Biochemist: The target is a carboxymuconolactone decarboxylase-like domain-containing protein, and the binder is a 66-residue minibinder.

Target: MATFFNETLGFCPNSVLTMQHRPAIAIAFIKLNKAVMTNHGRVTSALKRLIGYVSSSKAGCLYCQAHTILAAERYGAASEQLKHICEYSTHSAFNDAERAALDFAVAASTVPNSVNSSIIENLHKHWDDGEIVEILGVISLFGYLNRWNDSMGTSIEQGAINAAEKHLAKTGWSCGKHVSTTKHTS

Starting design: HLTPEELLELFLESVRTMMEEFEELAAKLREQRPGSPETEEIIRLLYEQLQDDIQFLYERFEAAVN

Predicted complex (target, then binder):
């Protein structure tokens, strides 16, 4: 239960504090987040958070990596998937549909963008057009959040730190510039 | 191998924690923009998200006890 039920809010609460300086941005973001992250089908809530993790890992946003791994755990991602997310392409905890979505997330989050026809063809083998929109929606939402939180130096909330230490420590996850609540100048 | 009573206690503790975190965020939002109707809309939207999160947590609790 400590890890099973001991969770924070479902998205980046400290980001909303910054967004509220222009309330229209905060309102629009919360509505977009709900529309993108709501599960009604095979792109499950857990898979959406794993996609968000992979996108955030590629972008180098440690804040979003911690929050997406916490959220993936909350939404029931298997412990083997959480532990082996960096080996998703080969580890038996992932199926081919999941691998196709995660390959797309990696390519779409690379700069310059490296999505190619092979990745798109593999997506279409496993996912219909609506499901692909759901997957791209998550990638794009976390592109927004990655830029926001990494640019603002958003402090990582303790619940997300705890989840990252639990699930990402063996992969060499580091805090980088998002260390606790300390400003870099202090 | 947690008992149903232990699972219920942990579920309720998690809900309490989530509500406390929500109230702290709402207070900070109101402090930033006192009396703002837009802030109250932001808080209402965040509360809807909290309700969804609690419902999902309850479903996991229910699955774990059954």
């Amino acid at each position: 239960m400590a890890t099973f039920f001991n969770e924070t809010l479902g998205f980046c609460p400290n980001s909303v504090l910054t967004m509220q300086h222009r309330p229209a941005i905060a309102i629009a973001f919360i509505k977009l987040n709900k529309a993108v992250m709501t599960n009604h089908g095979r792109v499950t809530s857990a898979l959406k958070r794993l996609i968000g993790y992979v996108s955030s890992s590629k972008a180098g946003c440690l804040y979003c990596q911690a929050h997406t791994i916490l959220a993936a755990e909350r939404y029931g991602a298997a412990s083997e998937q959480l532990k082996h997310i960096c080996e998703y392409s080969t580890h038996s905890a992932f199926n081919d549909a999941e691998r196709a979505a995660l390959d797309f997330a990696v390519a779409a989050s690379t700069v310059p963008n490296s999505v190619n026809s092979s990745i798109i063809e593999n997506l279409h083998k496993h996912w219909d057009d609506g499901e692909i929109v759901e997957i791209l929606g998550v990638i794009s939402l976390f592109g927004y959040l990655n830029r926001w939180n990494d640019s603002m130096g958003t402090s990582i909330e303790q619940g997300a730190i705890n989840a990252a230490e639990k699930h990402l420590a063996k992969t060499g996850w580091s805090c980088g510039k998002h260390v606790s609540t300390t400003k870099h100048t202090s | 191998h947690l008992t149903p009573e232990e699972l219920l206690e942990l579920f309720l503790e998690s809900v309490r924690t989530m509500m406390e975190e929500f109230e702290e965020l709402a207070a900070k939002l109101r402090e930033q923009r006192p009396g703002s109707p837009e802030t109250e809309e932001i808080i209402r939207l965040l509360y809807e998200q909290l309700q969804d999160d609690i419902q999902f947590l309850y479903e996991r609790f229910e699955a774990a006890v059954n």

How does the binder sit?

Structural biologist: Its two helices lie across the target. Their linked ends meet target L17, Q20, P23 and I27, while their free ends approach target F4, F5, R74 and Y75. Every structure and outcome here is computed, with no binding measured.

Biochemist: What does F22Y+Q49D+R60L do to the binder?

Structural biologist: Binder F22 grazes target L9, Q49 rests on target F11, and R60 hydrogen-bonds to the backbone of target F4 and R74. The variant comes out behind in the prediction. Y22 finds no steady partner, D49 leaves target F11, and L60 touches target F4 without those bonds. Putting a charge near an aromatic ring may be costly, but the edits aren't separated.

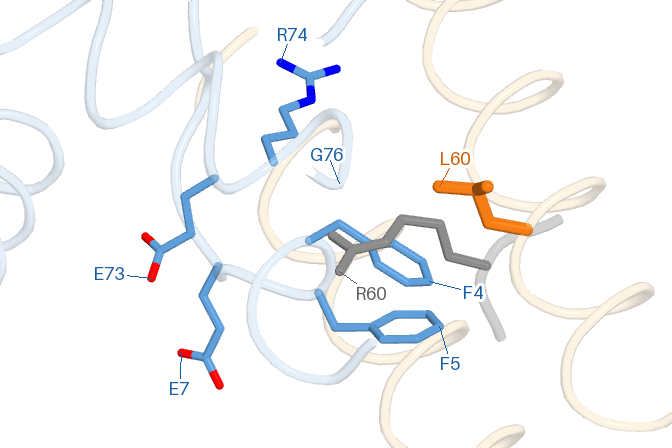
R60L near target F4 and R74, with the old side chain gray, the new one orange and target residues blue. In every panel, a dashed line is a polar contact in that particular model; the description keeps to bonds found in a majority of the models.

Biochemist: And L10M+M18L+D52F?

Structural biologist: Binder L10 contacts target M1 and F5, M18 brushes target E7, L9 and R74, and D52 forms a salt bridge with target K34. Predicted affinity is about the same. M10 moves to target F4, while L18 and F52 make only glancing contacts. That salt bridge seems dispensable in this combination.

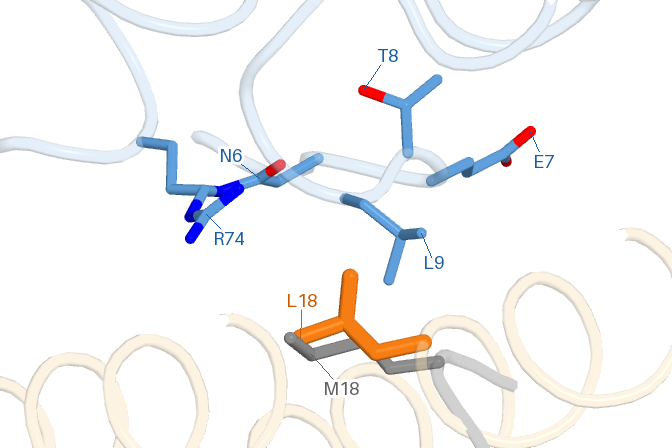
M18L beside target N6, T8 and L9.

Biochemist: What about T17S+E21Q+R60L?

Structural biologist: Binder T17 and E21 skim the loop around target E7, and R60 has its backbone hydrogen bonds. The prediction hardly moves. S17 has no steady contact, Q21 stays peripheral, and L60 leans on target Y75. So R60L can be tolerated, and may not explain the earlier setback.

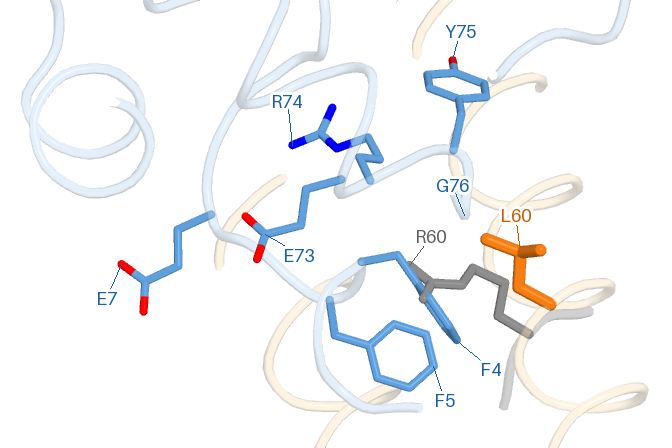
R60L among target F4, R74 and Y75.

Biochemist: How does F11S fare?

Structural biologist: Binder F11 only grazes target F5. The variant comes out level. S11 brushes target F4, and binder S14 loses its hold on target F5. The ring apparently contributes little in this design.

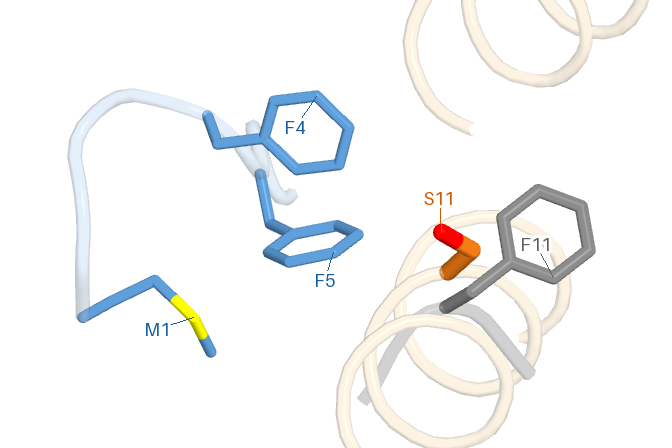
F11S near target M1, F4 and F5.

Biochemist: And F61N?

Structural biologist: Binder F61 lies against target F5. The edit is expected to make little difference. N61 has no lasting contact, and binder R60 loses its bond to target F4. Perhaps other binder residues cover target F5 well enough.

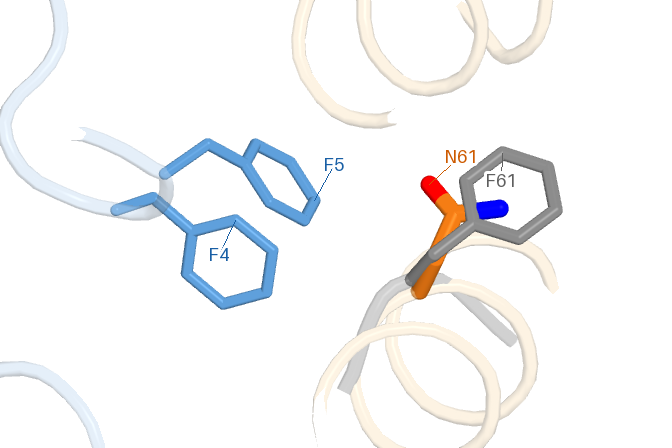
F61N beside target F4 and F5.

Biochemist: What happens with L57D?

Structural biologist: Binder L57, on the second helix, also touches target F5. Predicted affinity is higher, and this variant replaces the start as the running best. D57 still reaches target F5 and adds a salt bridge to target R74. The likely gain is pairing a positive charge that leucine cannot complement.

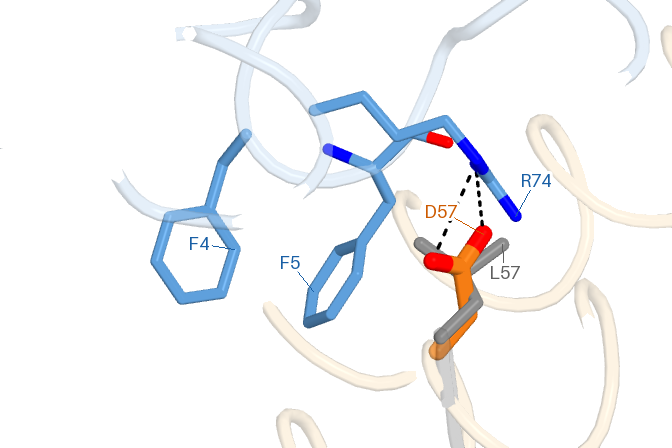
L57D with target F4, F5 and R74.

Biochemist: With D57 in place, what about Q32R?

Structural biologist: Binder Q32, ending the first helix, touches target L17 and hydrogen-bonds to its backbone and to target Q20. The edit is expected to hurt. R32 bonds to target H21 instead, and binder L29 and T39 also lose interactions with target Q20. Glutamine both donates and accepts hydrogen bonds, so the longer, donor-only arginine side chain probably fits this network poorly.

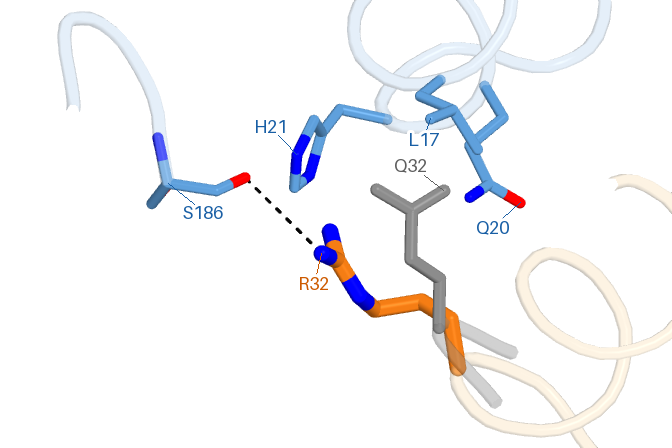
Q32R near target L17, Q20 and H21.

Biochemist: And L50M?

Structural biologist: Binder L50 just reaches target L9. Predicted affinity is essentially unchanged, so the edit isn't kept. M50 sits more firmly on that leucine, but the salt bridge from binder E48 to target K34 disappears. The changes may offset each other.

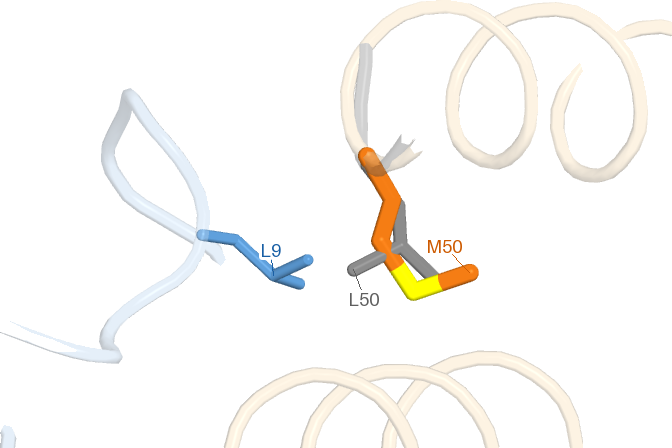
L50M beside target L9.

Biochemist: What does L10E+L25F+F56Y do?

Structural biologist: In the running best, binder L10 touches target A2 and F5, L25 lies on target F11, P13 and L17, and F56 meets target Y75. The variant comes out ahead in the prediction and becomes the running best. E10 retains target F5, F25 covers target P13, V16 and L17, and Y56 adds a hydrogen bond to the backbone of target Y75. A broad ring on a hydrophobic patch and an added hydroxyl are both plausible gains, though neither is isolated.

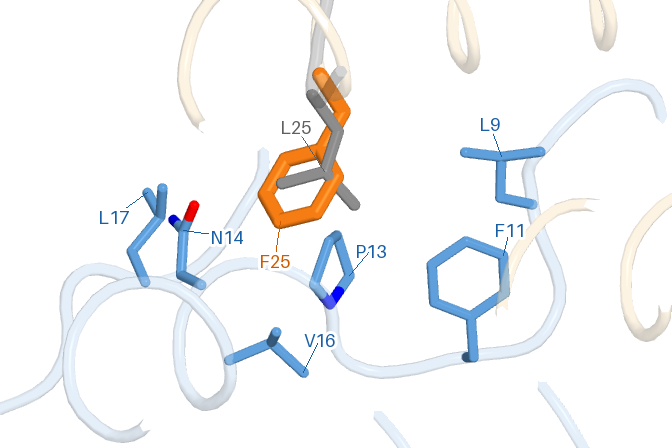
L25F against target P13, V16 and L17.

Biochemist: From there, what about L7G+E10S+D57E?

Structural biologist: Binder L7 contacts target F4, E10 contacts target F5, and D57 meets target F5 and R74. Predicted affinity is lower. The binder shifts, G7 and S10 have no steady partners, and E57 keeps the salt bridge but leaves target F5. Charge pairing alone seems unable to replace that packing, and glycine may also loosen the helix.

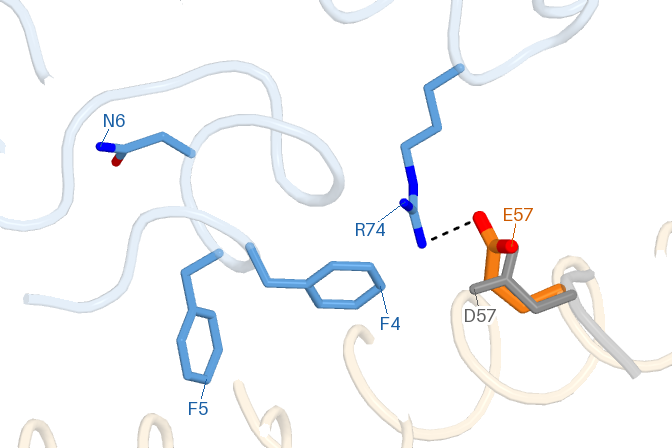
D57E near target F4, F5 and R74.

Biochemist: And L29M+E41M+Y56R?

Structural biologist: Binder L29 sits against target L17 and Q20, E41 against target I27, and Y56 is bonded to target Y75. This one falls far behind in the prediction. Both methionines preserve the old contacts, with M29 adding target V16. R56, however, loses the hydrogen bond and puts positive charge near target R74. Repulsion is a likely contributor, although binder Q32 and I42 also lose interactions with target Q20.

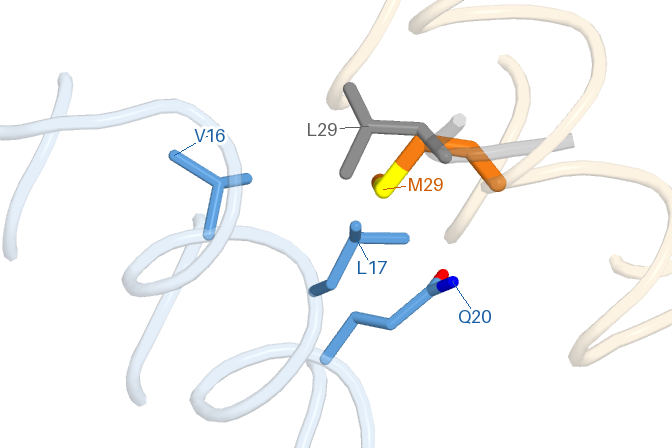
L29M with target V16, L17 and Q20.

Biochemist: How about A64I?

Structural biologist: Binder A64, near the C-terminus, touches target F4. The variant comes out behind in the prediction. I64 still touches that ring, while distant binder Q49 loses target F11. The contacts don't clearly explain the result.

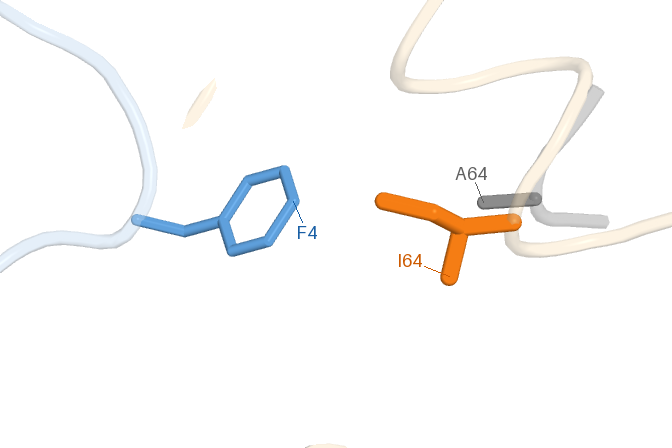
A64I beside target F4.

Biochemist: What happens with L7M+L45E+D53L?

Structural biologist: Binder L7 rests on target F4 and L45 on target I27 and K31, while D53 touches target R74 and hydrogen-bonds to target Y75. Predicted affinity is much lower. The binder moves, and M7 has no steady contact. E45 gains a salt bridge to target K31 but abandons target I27, and L53 touches target Y75 without bonding. Swapping hydrophobic and polar character at these sites probably costs more than the bridge returns.

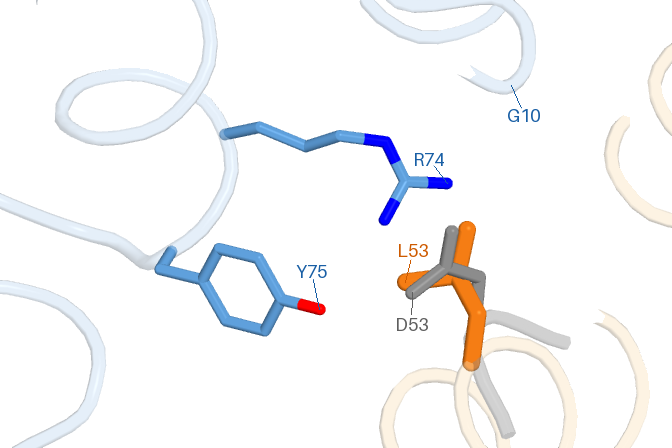
D53L near target G10, R74 and Y75.

Biochemist: And E41W?

Structural biologist: Binder E41 lies along target I27. The edit is expected to hurt. W41 keeps that contact, but the pose changes, with binder L7 leaving target F4 and binder E10 and F11 leaving target F5. New contacts from binder M18 and E21 apparently don't compensate. The bulky ring may disturb how the whole binder sits.

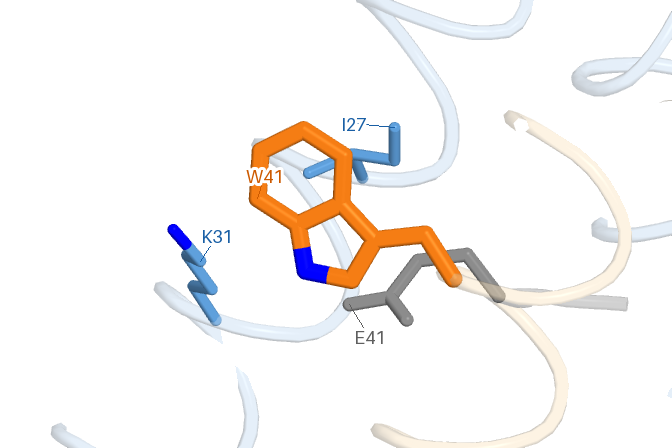
E41W beside target I27 and K31.

Biochemist: What about S14R+F25Y+E48R?

Structural biologist: Binder S14 touches target F5, F25 covers target P13, V16 and L17, and E48 pairs with target K34. The prediction puts this variant behind. In a shifted pose, R14 approaches target R74 and R48 loses the salt bridge. Y25 bonds to the backbone of target P13 but leaves target V16. Adding positive charges near basic residues is a plausible cause, though the tyrosine may share responsibility.

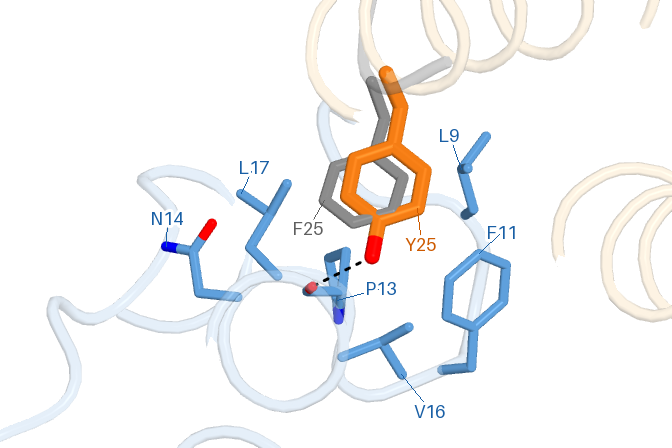
F25Y near target P13, V16 and L17.

Biochemist: Which design is best overall?

Structural biologist: The one carrying L10E+L25F+F56Y+L57D. It comes out far ahead of the start in the prediction, with a confidently modelled interface.

Final design: HLTPEELLEEFLESVRTMMEEFEEFAAKLREQRPGSPETEEIIRLLYEQLQDDIQYDYERFEAAVN

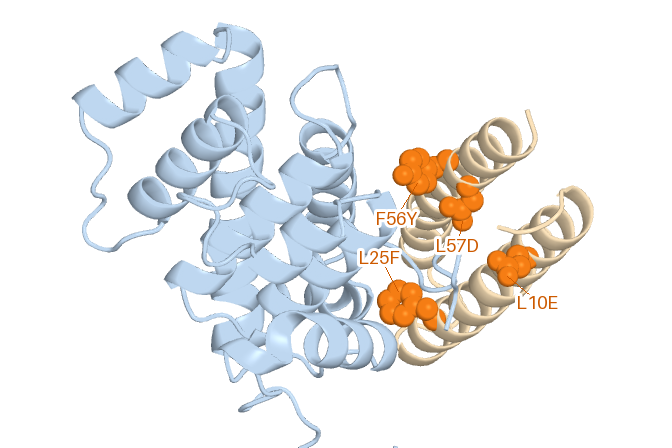
The final complex, with the target pale blue, the binder pale orange and side chains differing from the start, L10E+L25F+F56Y+L57D, as orange spheres.

Biochemist: So what does this target want from a binder?

Structural biologist: The predictions favor aspartate at binder 57, pairing with target R74 while touching target F5, and glutamine at binder 32, bonding to target L17 and Q20. Single edits support both. With less certainty, they favor phenylalanine at binder 25 on the hydrophobic patch, and tyrosine at binder 56 and aspartate at binder 53 to bond with target Y75. Hydrophobic binder L7, L29, I42, L45 and L46 supply much of the modelled packing.

They disfavor positive charge at binder 14 or 56 near target R74, stripping side chains from around target F4 and F5, tryptophan at binder 41 and isoleucine at binder 64. A new salt bridge looks most useful when the surrounding packing survives.